Our target was the glycosyltransferase 2-like domain-containing protein from Candidatus Aminicenantes bacterium.

Target sequence: MGENSPILGERMETNGSAIGICVITFKRSKRLIKMLSKIKEKTLYENYKVYIIIDHEEDQETLKEIEKSGIAETLSIEKIEMFPSSAECVKATNRSYSIGDEPFFAWISDDMEVEKGWLQEAMKCMQTFPDREGLIVFQDGIQNGRNACAGLISRNYIKTKLKGIFQNEIYKHFCADSELFRRCKLIDCVKYCPTSVVWHNHPSAKGKRKSENDTVYTQSLPLWRRDRAIFRKRREEGFK

Starting minibinder sequence: MKLTLLPEYVLFYNGQFYDILRDEDGNLWVDLDSGEAVEITGEIKIVKKDGDKWVFVSDEEMERILAHQ

Predicted structure:
Amino acid sequence: MGENSPILGERMETNGSAIGICVITFKRSKRLIKMLSKIKEKTLYENYKVYIIIDHEEDQETLKEIEKSGIAETLSIEKIEMFPSSAECVKATNRSYSIGDEPFFAWISDDMEVEKGWLQEAMKCMQTFPDREGLIVFQDGIQNGRNACAGLISRNYIKTKLKGIFQNEIYKHFCADSELFRRCKLIDCVKYCPTSVVWHNHPSAKGKRKSENDTVYTQSLPLWRRDRAIFRKRREEGFK
Amino acid sequence: MKLTLLPEYVLFYNGQFYDILRDEDGNLWVDLDSGEAVEITGEIKIVKKDGDKWVFVSDEEMERILAHQ
Repeated sequence: MGENSPILGERMETNGSAIGICVITFKRSKRLIKMLSKIKEKTLYENYKVYIIIDHEEDQETLKEIEKSGIAETLSIEKIEMFPSSAECVKATNRSYSIGDEPFFAWISDDMEVEKGWLQEAMKCMQTFPDREGLIVFQDGIQNGRNACAGLISRNYIKTKLKGIFQNEIYKHFCADSELFRRCKLIDCVKYCPTSVVWHNHPSAKGKRKSENDTVYTQSLPLWRRDRAIFRKRREEGFK
Repeated sequence: MKLTLLPEYVLFYNGQFYDILRDEDGNLWVDLDSGEAVEITGEIKIVKKDGDKWVFVSDEEMERILAHQ
């Protein structure tokens, strides 16, 4: 290339720093395999490894389906980890921070679907931070940048700016993502990247109400109430 | 203004639950994650406690809740 002067945002950081793609799953092997295939097909960023976090070791079916699928012959799966007892949603998600050592990691759930260039676009947005580290929030079709149920984040940023706390395990199932988002917002280190698309295919994503969806959501409300009360108290304290 | 939590109702909006607050005049507000309170307007869903369960209210009941405050 005749113009080989690195302008950092243009230096194609898209193939630079290693990224861990951390997938959280439980008893959804068909959905998981489809989502892993989309990661292989749609991810233009080359320097990544995949980590699979299975919420509970009882889910041997998922492990066997991953092996049977042959996906590991086409996708770089670095580790498949199972919790020995049921990890609650927050604890399983939080393992994304500690399961690998790549400078950056993305955490996504088995009910999400990546689009072409999602990771490359998120890394481009990451380079726009003053220190090139922070939290990047995907376009998920639901929150549109208002929260980060999934995202791309720097491990060094968690260590140095978030006191080593990714998902606060004071929460069991809800609000840990809201707290992370608010903690990053307080120090101006979160950016929404609308060109980085990771669709959330949750039944409620379309805003439609069905009786089955209603039952799933309303059964979770006692747990949400517990976690939300904790969230309100931590917010009053400035998330310290 | 003074806002108090309404424990019998929960708002469902954009795939997320929120607490509902009430002001001294009976108007209803949403407790956003930021701590900003925003008046309840537009297309929303409300869940109420019904015995030991939570259930979505009908559109008709929701209109009464919002109108009577």

Nothing here was measured experimentally; both the structures and the effects on binding were computed.

## Mutant 1: F12E/I44V

We began with F12E/I44V. Phe12, on the binder's first strand, rested against target Tyr217, while the binder's loop residue Ile44 had no lasting contact with the target. The pair was predicted to improve binding and was carried forward.

Glu12 only grazed target Ser204 and Tyr217, but binder Val47, Trp54 and Phe56 all gathered against that tyrosine, with Phe56 leaving target Thr218. This repacking may have supplied the gain, though we could not credit either substitution alone.

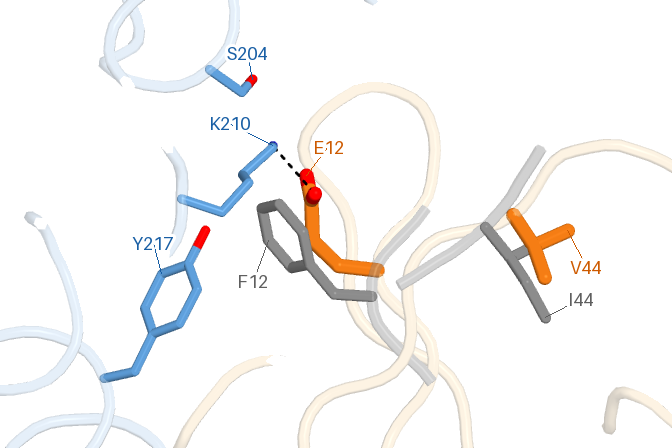
F12E/I44V near target Ser204, Lys210 and Tyr217, with old side chains gray, new ones orange and target residues blue. Each close-up shows one of several predicted models, with close polar atoms joined by dashes; the text counts only contacts that most of the models share.

## Mutant 2: Y18F/D19L/D31T

Next came Y18F/D19L/D31T. Binder Tyr18 brushed target Trp224, and Asp19, in the adjoining loop, lay against it. Asp31, on the fourth strand, formed salt bridges with target Arg228 and Arg235, plus a backbone hydrogen bond to Arg228.

The calculation strongly disfavored this mutant, and it was dropped. It could not be placed reliably on the target, so its contacts were unknown. Removing two carboxylates beside an arginine-rich helix was a plausible cause.

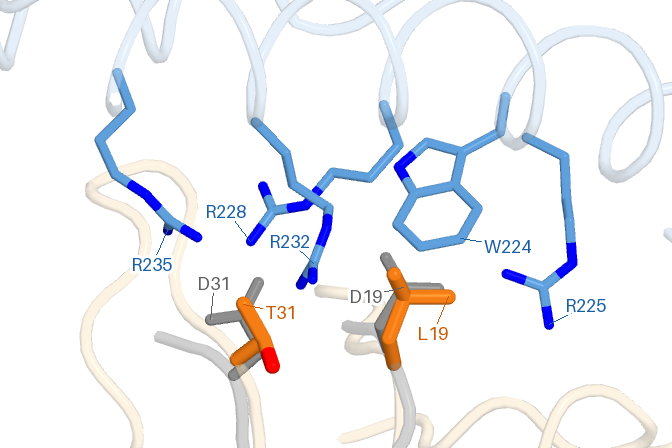
D19L/D31T overlaid on the earlier pose, with target Trp224, Arg225, Arg228, Arg232 and Arg235.

## Mutant 3: E12D/N14Q/E43D

In E12D/N14Q/E43D, each side chain changed length by one methylene. Glu12 had skimmed target Ser204 and Tyr217, loop residue Asn14 had a backbone hydrogen bond to target Gln143, and Glu43 had no stable partner on the target.

The result was a predicted gain, and all three were kept. Asp12 lay against target Tyr217 and hydrogen-bonded to it, Gln14 did likewise with target Arg146, and binder Gln16 gained a hydrogen bond to target Ser178. Together, these polar contacts may have improved the fit in this pose.

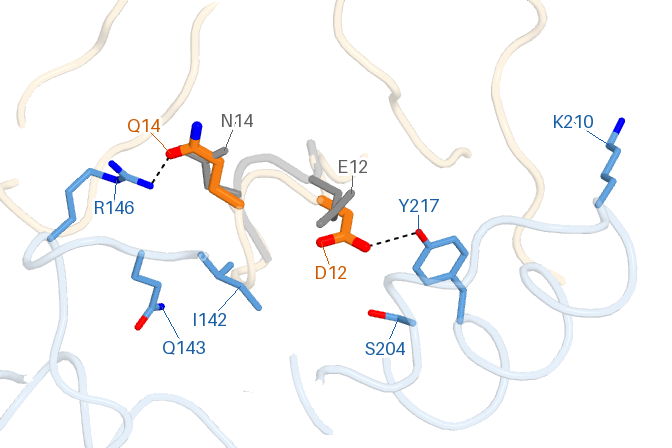
E12D/N14Q with target Ile142, Gln143, Arg146, Ser204, Lys210 and Tyr217.

## Mutant 4: P7D/D52A

What about P7D/D52A? Pro7, in a binder loop, had a backbone hydrogen bond to target Arg225, and Asp52, on the seventh strand, just reached target Thr218.

These substitutions were predicted to impair binding and were set aside. Asp7 preserved the backbone bond, and Ala52 made no persistent contact. So small a change in contacts did not explain the loss; perhaps the loop missed proline's rigidity.

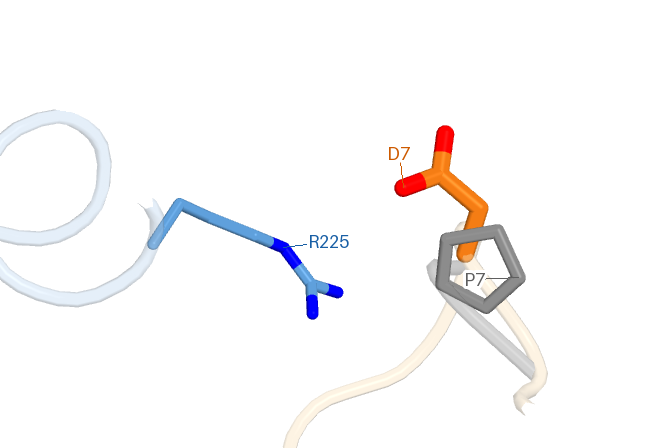
P7D beside target Arg225.

## Mutant 5: F17Y/D31E

F17Y/D31E added a hydroxyl to one side chain and lengthened another. Phe17, on the second strand, nestled among target Tyr217, Leu221 and Trp224, while Asp31 bridged target Arg228 and Arg235.

The predicted loss was large, so we stayed with mutant 3. Tyr17 kept the ring's partners and added target Phe174. Glu31 paired with target Arg232 and Arg235, giving up both links to Arg228, and binder Gln14 and Gln16 also lost contacts. Either burying a hydroxyl or displacing the carboxylate could have been costly.

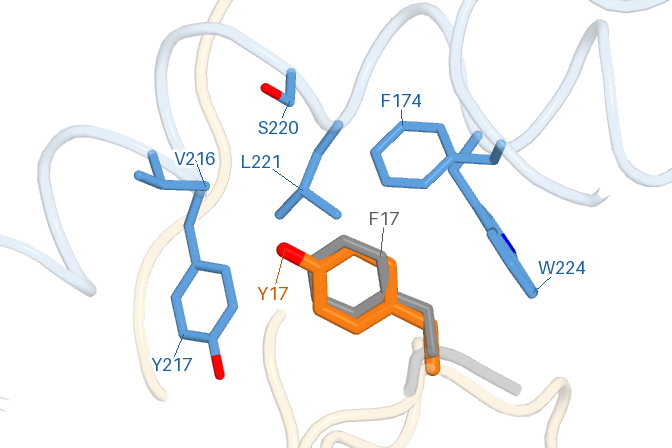
F17Y among target Phe174, Val216, Tyr217, Ser220, Leu221 and Trp224.

## Mutant 6: F17M/W54F/F56L

F17M/W54F/F56L changed three aromatic residues. Phe17 touched target Tyr217, Leu221 and Trp224. On the seventh strand, Trp54 lay against target Tyr217, Leu221 and Arg225, with a backbone hydrogen bond to Thr218, and Phe56 met target Asn213 and Tyr217.

This combination was disfavored by the calculation and left behind. Met17 contacted target Phe174, Tyr217 and Trp224, Phe54 met Ser220 and Leu221, and Leu56 met Glu212. Target Tyr217 lost packing from binder positions 12, 54 and 56, and Leu221 from 10 and 17. That thinner cover probably outweighed new hydrogen bonds elsewhere.

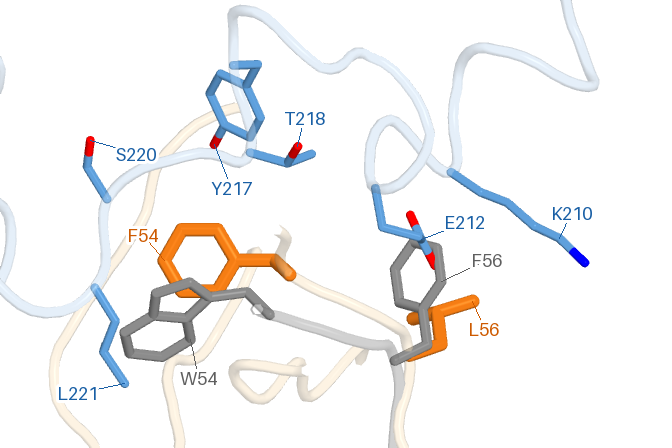
W54F/F56L, with the old binder overlaid on the new pose, near target Lys210, Glu212, Tyr217, Thr218, Ser220 and Leu221.

## Mutant 7: K53Y/W54F

K53Y/W54F altered neighbors on the seventh strand. Lys53 grazed target Thr218, while Trp54 had its backbone bond to that threonine and lay across target Tyr217, Leu221 and Arg225.

The calculation favored the pair, making this the best design so far. Tyr53 found no regular partner, and Phe54 stayed against target Tyr217 and Leu221. The pose shifted: binder Asp52 now touched Leu221 and formed a salt bridge with target Arg225, which also gained a backbone hydrogen bond from binder Glu8. Binder Gln14 and Gln16 lost their bonds to target Arg146 and Asn147, respectively. The smaller ring may have allowed this resettling, but W54F had also appeared in mutant 6, so its companions evidently mattered.

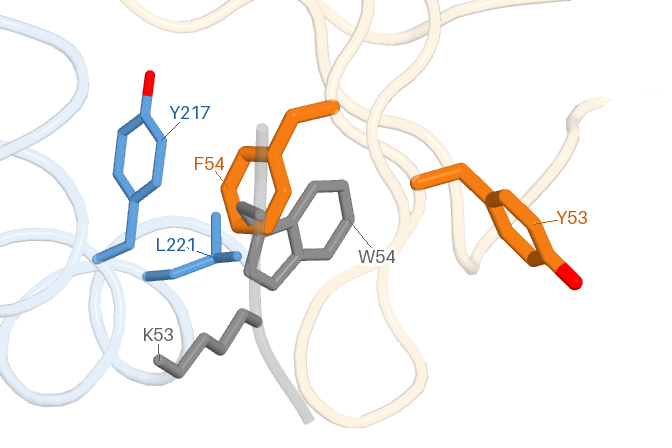
K53Y/W54F, with the old binder overlaid on the new pose, beside target Tyr217 and Leu221.

## Mutant 8: D19E/G35A

That brought us to D19E/G35A. By now Asp19 rested on target Trp224 and formed salt bridges with Arg228 and Arg232. Gly35, on the fifth strand, lightly touched target Arg235.

Predicted binding was essentially unchanged, and neither substitution was kept. Glu19 retained the contacts and added packing against both arginines, and Ala35 leaned on Arg235. However, binder Asp31 lost its backbone bond to Arg228, possibly cancelling any benefit.

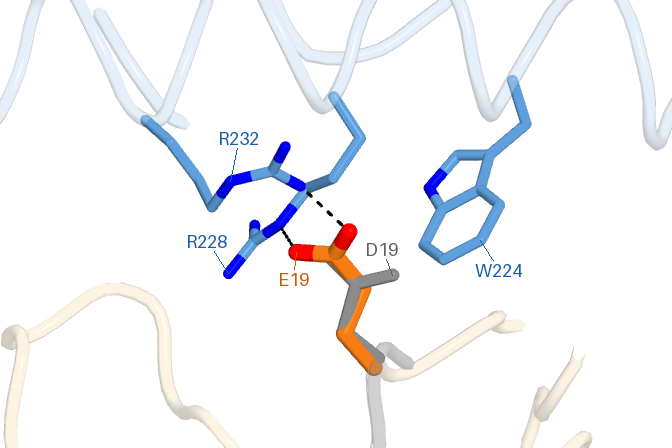
D19E with target Trp224, Arg228 and Arg232.

## Mutant 9: D52Q/F54L/D59L

D52Q/F54L/D59L removed two charges and a ring. Asp52 had engaged target Leu221 and Arg225, Phe54 had covered Tyr217 and Leu221, and Asp59, in the binder's helix, had no sustained target contact.

The calculation showed no preference, so mutant 7 stood. Gln52 still touched Leu221 and hydrogen-bonded to Arg225, Leu54 kept only Tyr217, and Leu59 remained unengaged. Binder Glu8 lost its bond to Arg225. Apparently neither the charge at 52 nor the ring at 54 was essential here.

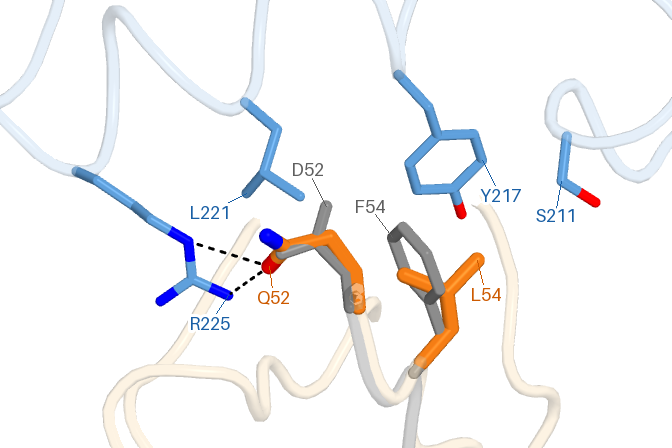
D52Q/F54L with target Ser211, Tyr217, Leu221 and Arg225.

## Mutant 10: Q14E/Q16R/D19E

Then we had Q14E/Q16R/D19E. Gln14 made glancing contact with target Ile142 and Ser204, as did second-strand Gln16 with target Gln143. Asp19 held target Trp224, Arg228 and Arg232.

There was neither a predicted gain nor a loss, and the mutant was not adopted. Arg16 lay against target Gln143, formed a salt bridge with Asp177 and hydrogen-bonded to Ser178. Glu14 brushed Ile142, Glu19 kept its bridges, and binder Asp12 lost packing against target Tyr217. The new polar bonds may only have repaid the cost of shedding water.

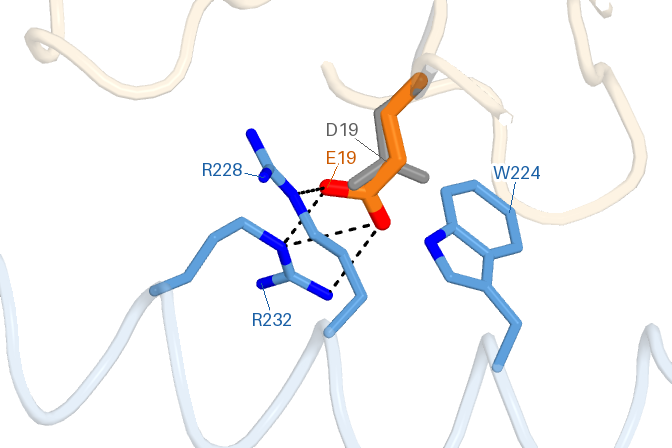
The D19E substitution beside target Trp224, Arg228 and Arg232.

## Mutant 11: E63M/Q69A

E63M/Q69A took us to the binder's C-terminal end. There, helical Glu63 formed a salt bridge with target Arg146, and Gln69 skimmed target Arg146 and Arg182.

Computed binding stayed about level, and we moved on without them. Met63 had no enduring contact, while Ala69 settled against Arg146. The salt bridge was perhaps worth little, or the new packing made up for it.

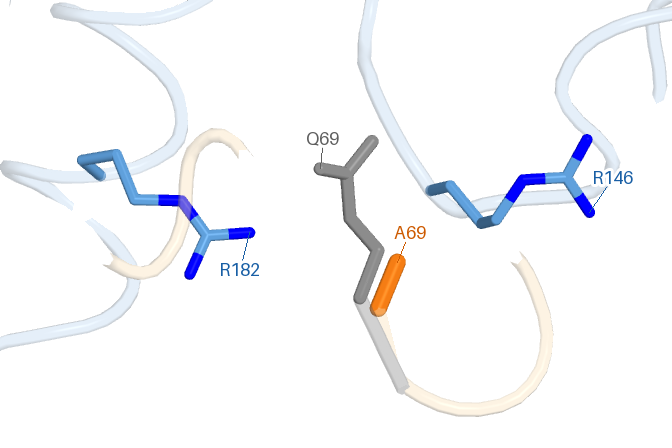
Q69A near target Arg146 and Arg182.

## Mutant 12: Y9F/D19Q

Y9F/D19Q removed a hydroxyl from first-strand Tyr9, which just reached target Arg225, and the charge from Asp19, which bridged target Arg228 and Arg232 beside Trp224.

The pair was predicted to be neutral and was not retained. Phe9 still grazed Arg225, and Gln19 lay against Trp224 and Arg228 without salt bridges. Binder Asp31 picked up a bridge to Arg232, which may have compensated.

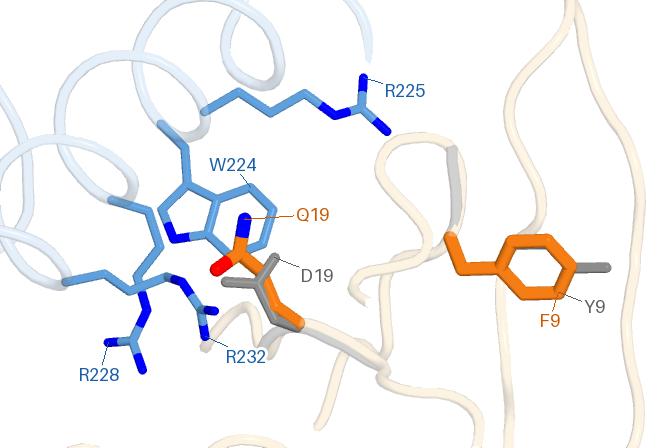
Y9F/D19Q with target Trp224, Arg225, Arg228 and Arg232.

## Mutant 13: D12F/Q14N/D19E

D12F/Q14N/D19E restored two starting residues and lengthened Asp19, the partner of target Trp224, Arg228 and Arg232. Asp12 had been hydrogen-bonded to target Tyr217, and Gln14 had brushed Ile142 and Ser204.

The calculation was indifferent, leaving mutant 7 in place. Phe12 rested on Tyr217 and Asn14 on Ile142. Glu19 kept its bridges, while binder Asp31 lost its backbone bond to Arg228. In this pose, a ring at 12 seemed an adequate replacement for a hydrogen bond.

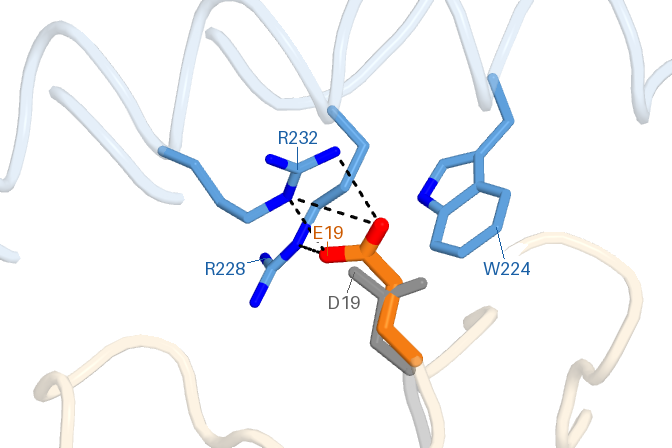
D19E alongside target Trp224, Arg228 and Arg232.

## Mutant 14: L5M/F17L/G35P

How did L5M/F17L/G35P fare? Loop residue Leu5 and strand residue Gly35 lightly touched target Arg232 and Arg235, respectively, while Phe17 spanned target Tyr217, Leu221 and Trp224.

It was predicted to impair binding severely and was discarded. Met5 still grazed Arg232, but Leu17 held only Trp224, Pro35 had no stable contact, and binder Asp33 lost its backbone bond to Arg235. Leucine may have underfilled the site, and proline, lacking an amide hydrogen, may have distorted the strand.

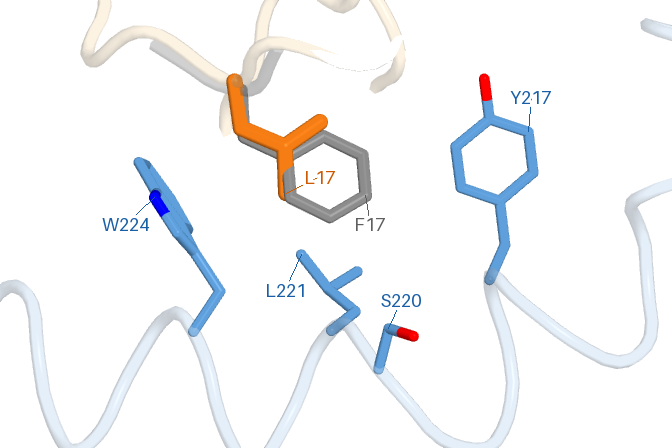
F17L among target Tyr217, Ser220, Leu221 and Trp224.

## Mutant 15: E8D/Q14N

E8D/Q14N shortened two loop residues. Glu8 had a backbone hydrogen bond to target Arg225, and Gln14 sat at the fringe of target Ile142 and Ser204.

Predicted binding hardly moved, and neither was carried forward. Asp8 kept the bond, as suited a backbone interaction, and Asn14 skimmed target Ile142 and Ser204 through Lys206. Binder Asp12 lost its hold on target Tyr217, suggesting that contact was dispensable.

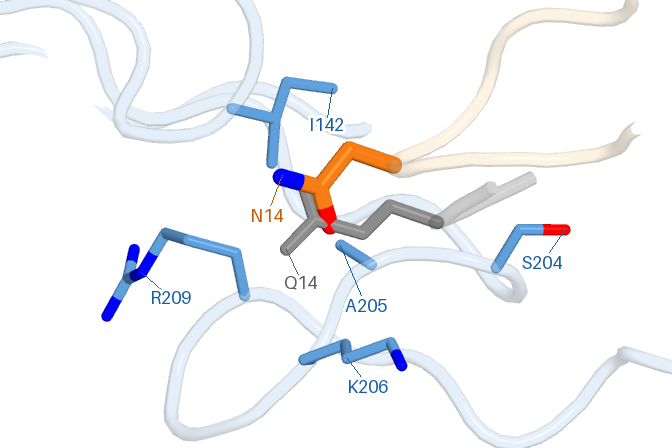
Q14N with target Ile142, Ser204, Ala205, Lys206 and Arg209.

## Mutant 16: D12F/D19E

D12F/D19E revisited Asp12, hydrogen-bonded to target Tyr217, and Asp19, set against target Trp224, Arg228 and Arg232.

It was neither favored nor disfavored by the calculation, and was not kept. Phe12 lay on Tyr217, Glu19 preserved both bridges, and binder Phe17 added contact with target Ser220. Binder Asp31 again lost its backbone bond to Arg228. The resemblance to mutant 13 suggested that asparagine and glutamine were interchangeable at 14 here.

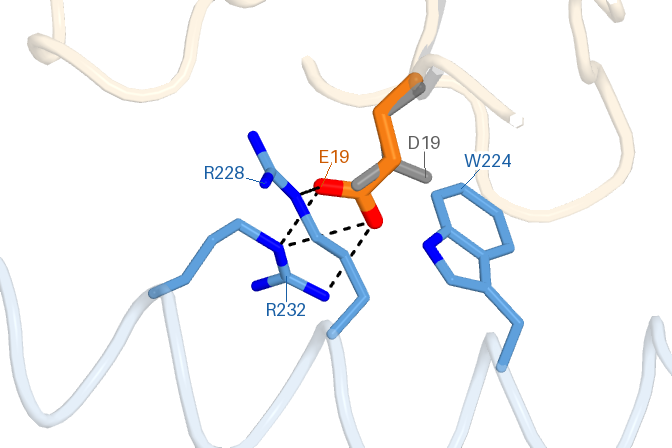
D19E next to target Trp224, Arg228 and Arg232.

## What the predictions favored

The best design overall was mutant 7, carrying F12D/N14Q/E43D/I44V/K53Y/W54F. It had a confidently modelled interface and a large predicted gain over the start.

Final sequence: MKLTLLPEYVLDYQGQFYDILRDEDGNLWVDLDSGEAVEITGDVKIVKKDGDYFVFVSDEEMERILAHQ

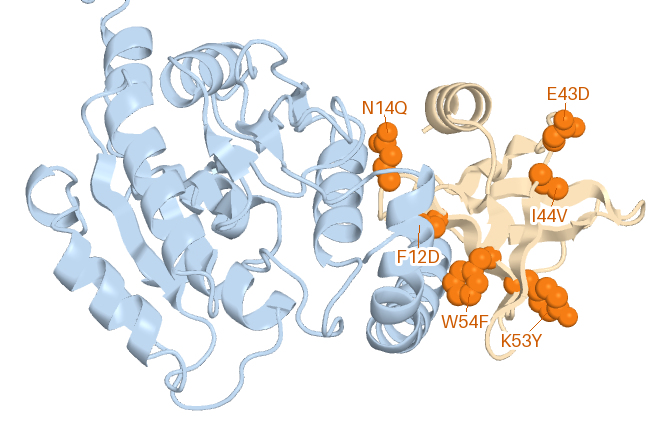
The final complex, with the target pale blue, the binder pale orange and side chains that differ from the start as orange spheres.

So what did this target want? First, the predictions favored hydrophobic cover over its Tyr217, Leu221 and Trp224, supplied by binder Val10, Phe17 and Phe54, with leucine tolerated at 54. Second, they favored short acids facing its arginines: binder Asp31 paired with Arg228 and Arg235, and Asp33, never varied, with Arg228. Backbone hydrogen bonds from binder positions 7, 8 and 31 to 33 also held this helix.

There was more freedom at binder positions 19 and 52, which accepted an acid or glutamine, and at 12, which accepted aspartate or phenylalanine. Extra peripheral contacts did not reliably bring a predicted gain.

The predictions argued against stripping the acids from 19 and 31 together and, more tentatively, against removing Pro7 or placing proline at 35. Above all, they favored keeping Phe17 and Asp31: although neither was changed alone, every mutant that replaced either one, however conservatively, was disfavored.